The nanobody covers a helical stretch of an antibiotic biosynthesis monooxygenase from Leptospira, along with a neighbouring loop and a short piece of strand. All structures and binding effects described here come from computation, not from measurement. Residues are numbered sequentially along each chain, so positions do not follow a standard antibody scheme.

Target sequence: MFQNENENKDVPSELIVEWAPFTLSEGKDENLLLNASTVLQSDFLSKQEGFIRRELLKGPDNRWVDLVYWKNKEAAEKAMENASVSSACSQYFNLMTEADHNNPGEGVSLFTAKRIYN

Starting nanobody: QVQLVESGGGLVQAGGSLRLSCAASGSDFRIYSMGWYRQAPGKQRELVAAIRNDGKPGYADSVKGRFTISRGNAKNTVYLQMNSLSVEDTAVYYCAAMAMTYDEVFGGSIIRMYWGQGTQVTVSS

Co-folded model of the target and the binder:
């Protein structure tokens, strides 16, 4: 049986894009979210190993998306573990509605970037 | 699905101590990060202390040095030892569990939070 002699052992680490949609809770001021977002960035995300960049996007009907770019999947997963003990993360999360268990597409998702066009 | 029951709240004089317990059932306790949150009247719910499934703790600045979180995995229980209590610590304290779960529809991970019903802590002057 031939083994693949051209096996790619040095597959480059692939960029991970974290897609984190959320809805801002009714009655919460957008400025409160933006202030908490700034604290989250300075006190937590910028310090995580493998953090690359973050974009906070506003959509319609109080819907928002955090896009966070990680060096690899391990970095993204480690950051999620660290977030569970972070006061800045907790304050940020408290501004959101909880995910609806009957609508499973509203959670955080990790994507591998396959192509980047500049 | 995990269920959480808090106990140990009550009335205590300033400078005193309380120990809160949160018993978890219905799911494997070891997969969760566990935490204590509190909400005083007219204020937002805030993180007090949390502990990862590997035992690493984290604390709000307002309670560092006074409160200690710990977990007993054999008993499926998380504890909050609260020392040097002051009136500003008066609140309903909630136990919470957080886990990352897989969303089969989209093929991505989602965060699930589970909450207890809360236990009142009242600190008198």
């Amino acid at each position: 049986m031939f083994q693949n002699e051209n096996e790619n052992k040095d597959v480059p680490s692939e960029l991970i894009v974290e897609w984190a949609p959320f809805t801002l809770s009714e009655g919460k001021d957008e400025n409160l979210l933006l202030n908490a977002s700034t604290v989250l960035q300075s006190d937590f995300l910028s310090k995580q190993e493998g953090f690359i960049r973050r974009e906070l996007l506003k959509g319609p009907d109080n819907r928002w998306v955090d896009l966070v770019y990680w060096k690899n999947k391990e970095a993204a997963e480690k950051a999620m573990e660290n977030a569970s003990v972070s006061s800045a993360c907790s304050q940020y999360f408290n501004l959101m509605t909880e995910a609806d268990h009957n609508n499973p597409g509203e959670g955080v998702s990790l994507f591998t970037a396959k192509r980047i066009y500049n | 699905q995990v269920q959480l029951v808090e106990s140990g709240g009550g009335l205590v004089q300033a400078g005193g101590s309380l120990r809160l317990s949160c018993a978890a059932s219905g799911s494997d306790f070891r997969i969760y990060s566990m935490g204590w949150y509190r909400q005083a009247p007219g204020k937002q719910r805030e993180l007090v202390a949390a502990i990862r499934n590997d035992g690493k703790p984290g604390y709000a600045d307002s309670v560092k040095g006074r409160f200690t979180i710990s977990r007993g995995n054999a008993k499926n229980t998380v504890y909050l030892q609260m020392n040097s209590l002051s009136v500003e610590d008066t609140a309903v304290y909630y136990c919470a569990a957080m886990a990352m779960t897989y969303d089969e529809v989209f093929g991505g991970s989602i965060i699930r939070m589970y909450w207890g019903q809360g236990t009142q802590v009242t600190v008198s002057s």

At the outset, binder S33, A50, R52 and M98 face the helical stretch around target E81, S84 and V85, while CDR3 extends to target P104 and V108. Each design is made from the best one so far, called the parent, and compared with it.

Changing M to L at position 98, in CDR3, is predicted to diminish binding. The methionine rests against target S84, whereas the leucine design yields no reliable model of the complex, so its contacts cannot explain the loss. The starting design remains the parent.

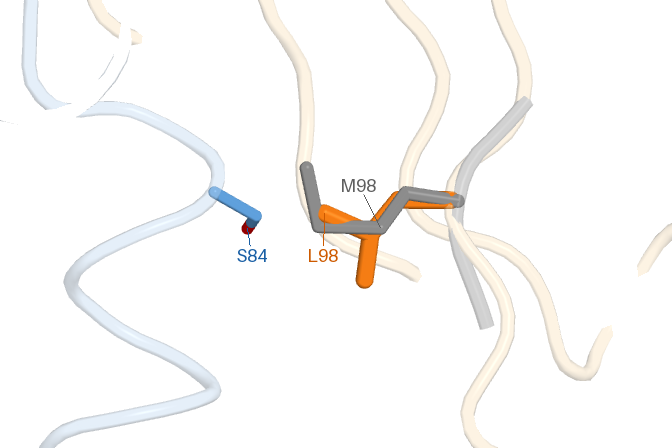
M to L at position 98, overlaid on the parent's pose, with the old side chain gray, the new one orange and target S84 blue. Dashes in these pictures mark polar contacts in a single prediction; only those that persist from model to model count as bonds in the text.

A change of R to Y at position 112, in CDR3, is predicted to boost binding greatly. The arginine only grazes target H101, but the tyrosine lies against target A99, H101 and G107. A flat ring probably fits this loop better than a flexible, charged chain. Elsewhere, binder R30 and Y32 engage target E77, and binder M100 leaves target M80. This design becomes the parent.

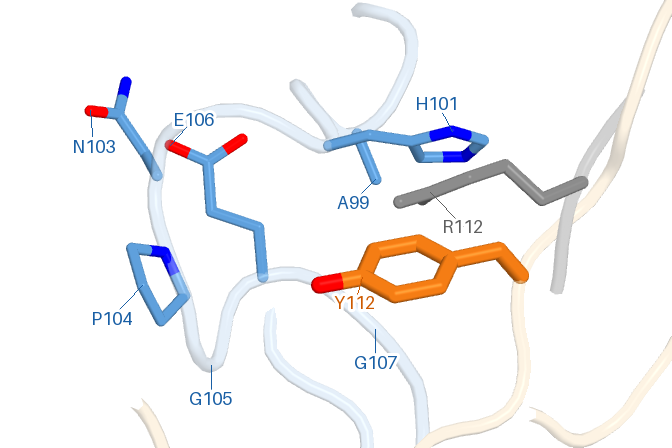
R to Y at position 112, with target A99, H101, N103 and G107.

In CDR2, N to S at position 53 is predicted to boost binding. The asparagine has no stable partner, while the serine hydrogen-bonds to target E81, perhaps because its short side chain places a hydroxyl well for the carboxylate. Farther away, binder Y112 gains a hydrogen bond to the target N103 backbone and binder F106 and I110 meet target P104, though some other contacts lapse. S53 is carried forward.

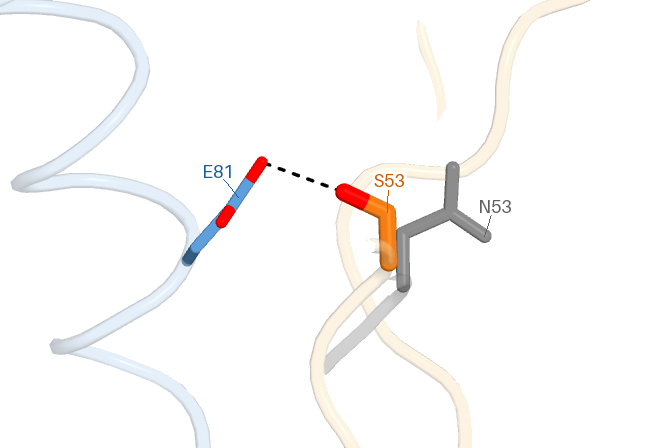
N to S at position 53, beside target E81.

Combining D to W at position 54, I to Y at position 111 and Y to Q at position 114 is predicted to diminish binding sharply. In the parent, D54 of CDR2 forms a salt bridge with target K78. In CDR3, I111 nestles among target M80, V108 and L110, and Y114 touches target H101. The new design cannot be placed reliably. Lost charge pairing or crowding at position 111 could contribute, but no change is isolated, and none is kept.

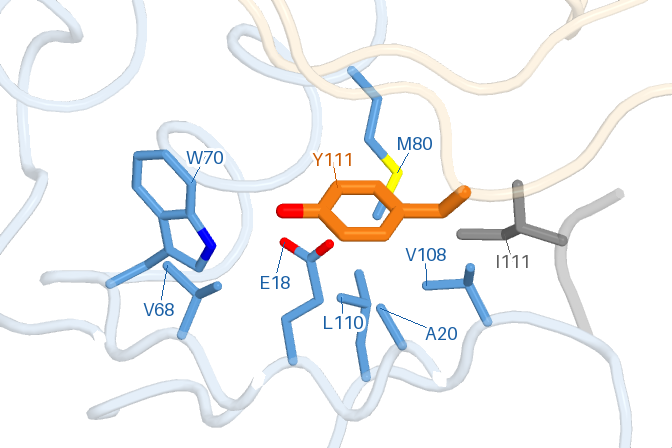
I to Y at position 111, overlaid on the parent's pose near target M80, V108 and L110.

On the parent carrying Y112 and S53, M to L at position 98 is predicted to boost binding. Here the methionine touches only target M80, while leucine reaches both M80 and S84. Binder A50 gains contact with target V85, although binder S53 loses its hydrogen bond. Since this change fares badly in the starting design, its value seems to depend on how the rest of the interface seats CDR3. L98 is kept.

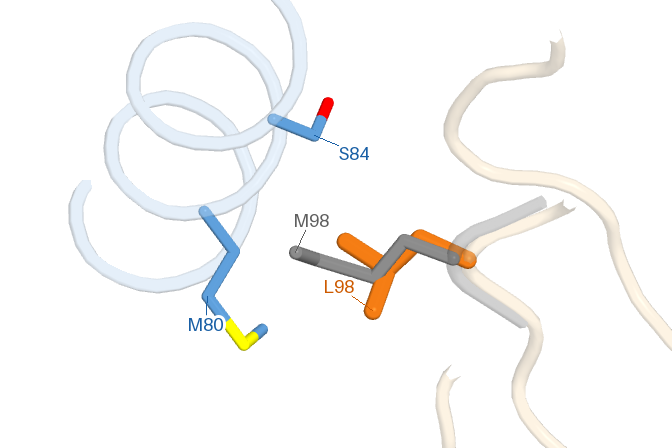
M to L at position 98, with target M80 and S84.

Together, S to G at position 33, R to T at position 52 and I to T at position 111 are predicted to boost binding. In CDR1, glycine gives up a hydrogen bond to target S84. In CDR2, T52 still touches target E81 and V85. It loses the arginine's salt bridge to E81 and hydrogen bond to target N82, but also removes a positive charge near target K78. In CDR3, T111 sheds the isoleucine's side-chain contacts and keeps the backbone hydrogen bond with target V108. Binder R30 now pairs with target E81. Less repulsion may help, but no single change can be credited, and all three pass into the parent.

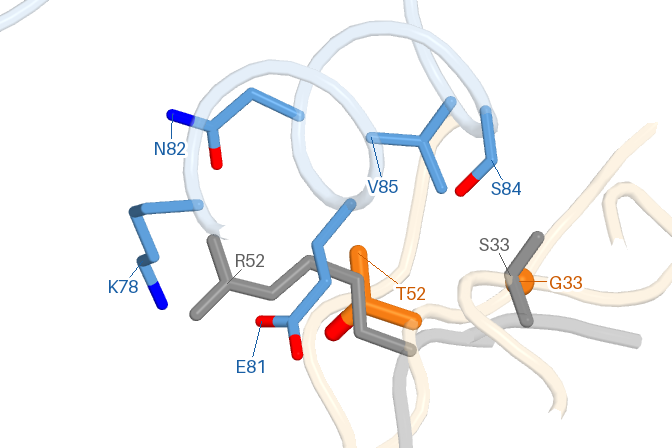
R to T at position 52 and S to G at position 33, with target K78, E81, N82, S84 and V85.

With Y to F at position 32, in CDR1, predicted binding stays about the same. Either ring lies against target E77, M80 and E81, suggesting that the hydroxyl adds little here. The salt bridge from binder R30 to target E81 drops out at no evident cost. The parent keeps Y32.

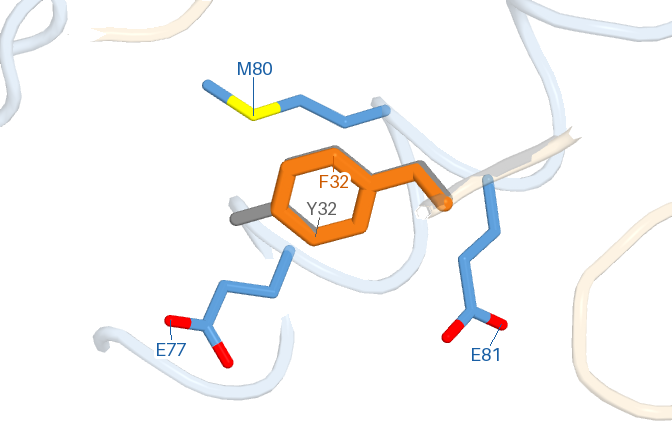
Y to F at position 32, with target E77, M80 and E81.

Changing G to Y at position 33 is predicted to diminish binding. Tyrosine makes fuller contact with target S84 than glycine does, but the binder's framework residues Y37 and L47 lose target S90, and binder A50 shifts from target V85 to S84. The bulky ring may push the neighbouring surface out of register. G33 stays.

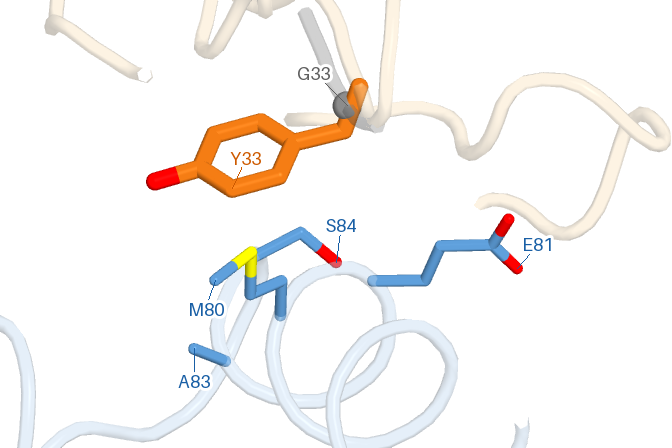
G to Y at position 33, with target M80, E81, A83 and S84.

In CDR3, Y to W at position 114 is predicted to leave binding essentially unchanged. Both rings lean on target H101, and the larger one finds no further partner. Binder Q1 loses its hydrogen bond to the backbone of that histidine. The change is not adopted.

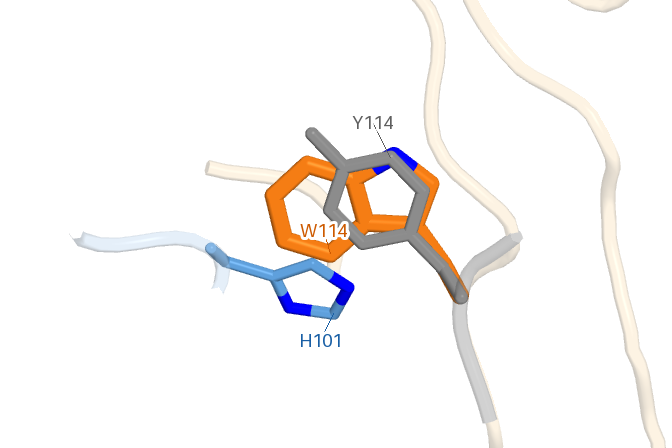
Y to W at position 114, beside target H101.

The design with D to F at position 103, in CDR3, is predicted to bind about as well as the parent. Aspartate and phenylalanine both touch target P104, so this contact appears indifferent to charge or aromatic character. Binder L47 trades target S90 for V85. D103 is retained.

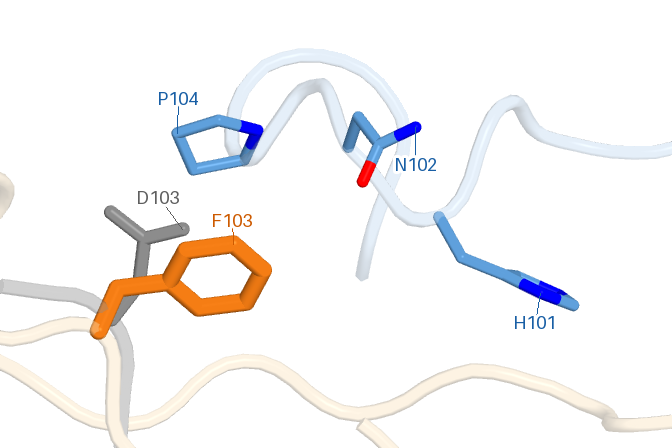
D to F at position 103, with target H101, N102 and P104.

A change of I to V at position 110, in CDR3, makes no appreciable difference to predicted binding. Valine preserves the contacts with target P104 and G107, so isoleucine's extra carbon seems dispensable. The parent stands.

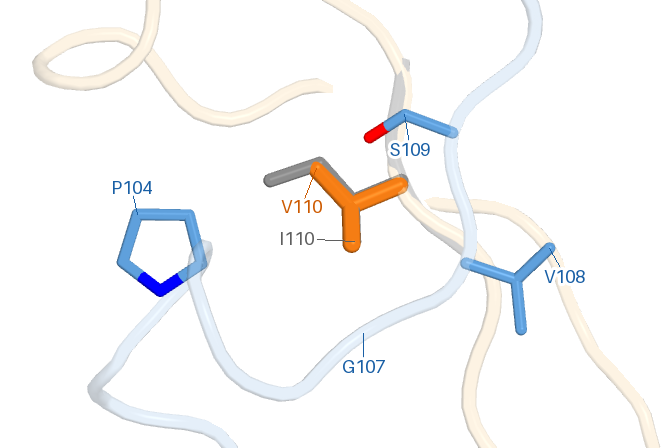
I to V at position 110, with target P104, G107, V108 and S109.

Going from Y to L at position 114 is predicted to diminish binding. Leucine still touches target H101, and binder Q1 loses its hydrogen bond there. Tryptophan loses that same bond without penalty, so the likelier explanation is that an aromatic face suits the histidine better than a branched chain. Y114 stays.

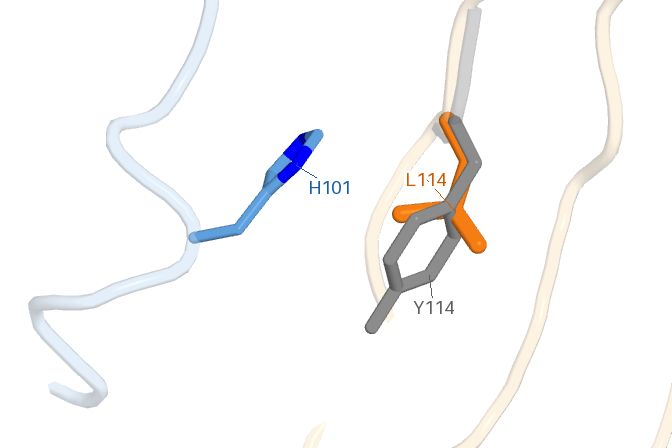
Y to L at position 114, beside target H101.

A design combining Y to F at position 32, S to D at position 109 and Y to E at position 112 is predicted to diminish binding severely. It gives no dependable model of the complex. In the parent, binder S109 only skims target V108 and S109, while binder Y112 is closely engaged with the target loop. F32 alone is neutral, which points to the new acidic residues, possibly through loss of the ring or repulsion from target D100 and E106. Their effects cannot be separated, and the design is dropped.

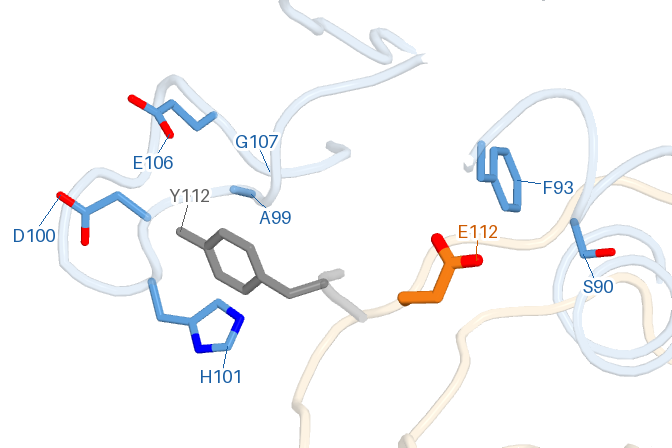
Y to E at position 112, overlaid on the parent's pose near target A99, D100, H101 and E106.

Reverting Y to R at position 112 is predicted to diminish binding greatly. Tyrosine's contacts with target A99, H101 and G107 and its hydrogen bond to the N103 backbone give way to a glancing touch on target E106. Binder F106 and I110 also lose target P104, suggesting that the tyrosine holds nearby CDR3 residues in place. The parent keeps Y112.

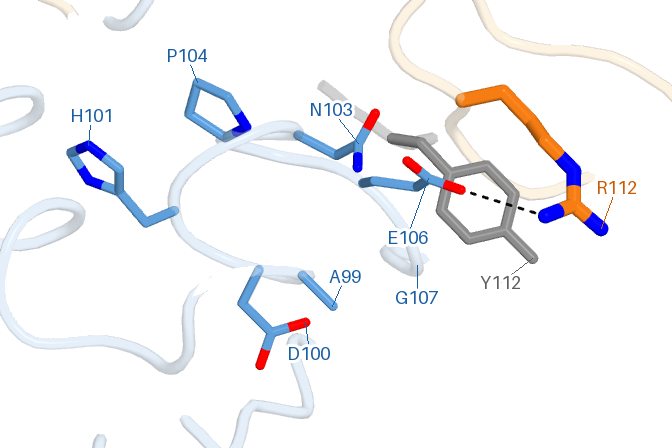
Y to R at position 112, with target A99, H101, N103, E106 and G107.

Making G to Q at position 33, Y to V at position 112 and M to S at position 113 at once is predicted to diminish binding steeply. In the parent, G33 sits by target S84, Y112 lies along the target loop, and the M113 backbone hydrogen-bonds to target H101. No trustworthy placement emerges for the new design. Losing the tyrosine is a plausible cause, although the other changes may contribute. None is carried forward.

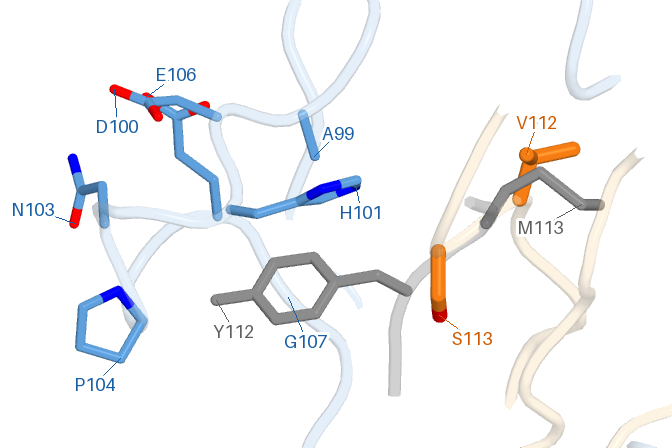
Y to V at position 112 and M to S at position 113, overlaid on the parent's pose near target A99, H101, N103 and G107.

In CDR2, A to Y at position 50 is predicted to diminish binding by a wide margin. Alanine touches target V85, and tyrosine reaches S84 as well, but binder Y37 loses target S90 and binder L98 loses target S84. The ring probably acts as a wedge where a methyl group fits. A50 stays.

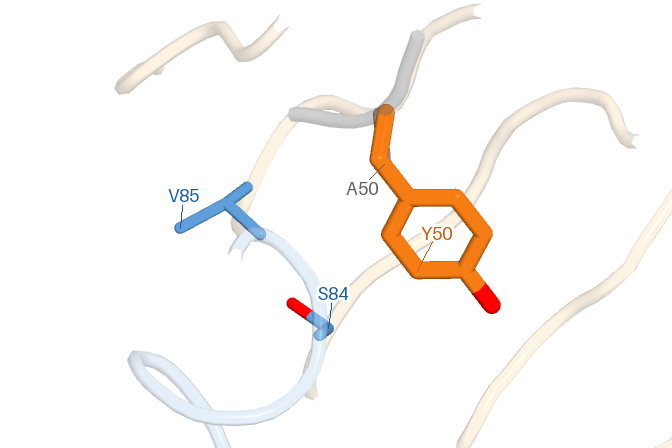
A to Y at position 50, with target S84 and V85.

The best design overall carries G33, T52, S53, L98, T111 and Y112. Its interface is modelled with confidence, and it is predicted to bind far better than the starting nanobody.

Final sequence: QVQLVESGGGLVQAGGSLRLSCAASGSDFRIYGMGWYRQAPGKQRELVAAITSDGKPGYADSVKGRFTISRGNAKNTVYLQMNSLSVEDTAVYYCAALAMTYDEVFGGSITYMYWGQGTQVTVSS

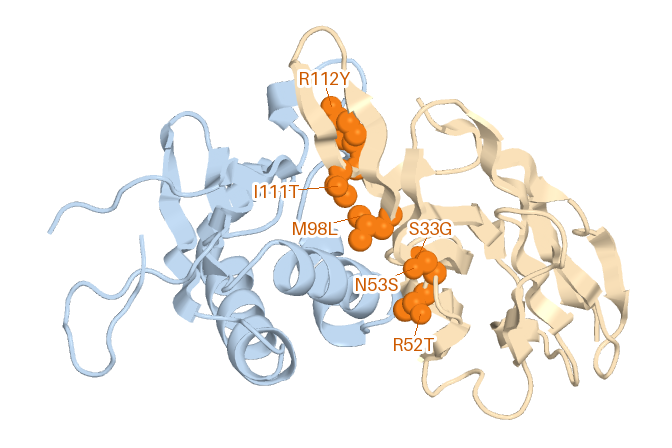
The final complex, with the target pale blue, the binder pale orange and the side chains that differ from the start as orange spheres.

The predictions most clearly favor tyrosine at binder position 112, with its ring against target A99, H101 and G107 and a hydrogen bond to the N103 backbone. They also favor an aromatic residue at binder position 114, beside target H101. Nearby, the backbones of binder T111 and M113 bond to target V108 and H101, respectively. Around target P104 there is more freedom, with D or F accepted at binder position 103 and I or V at 110.

Along the helical stretch, the favored binder has a ring at position 32, serine at 53 near target E81 and, once Y112 and S53 are present, leucine at 98 against target M80 and S84. Binder R30 complements target E77 and E81, and binder D54 complements target K78. Binder G33, T52 and T111 are supported as a set. The predictions argue against losing the ring at binder position 112 or 114, and against bulky residues at 33 and 50, where extra local contact comes at the expense of the surrounding interface.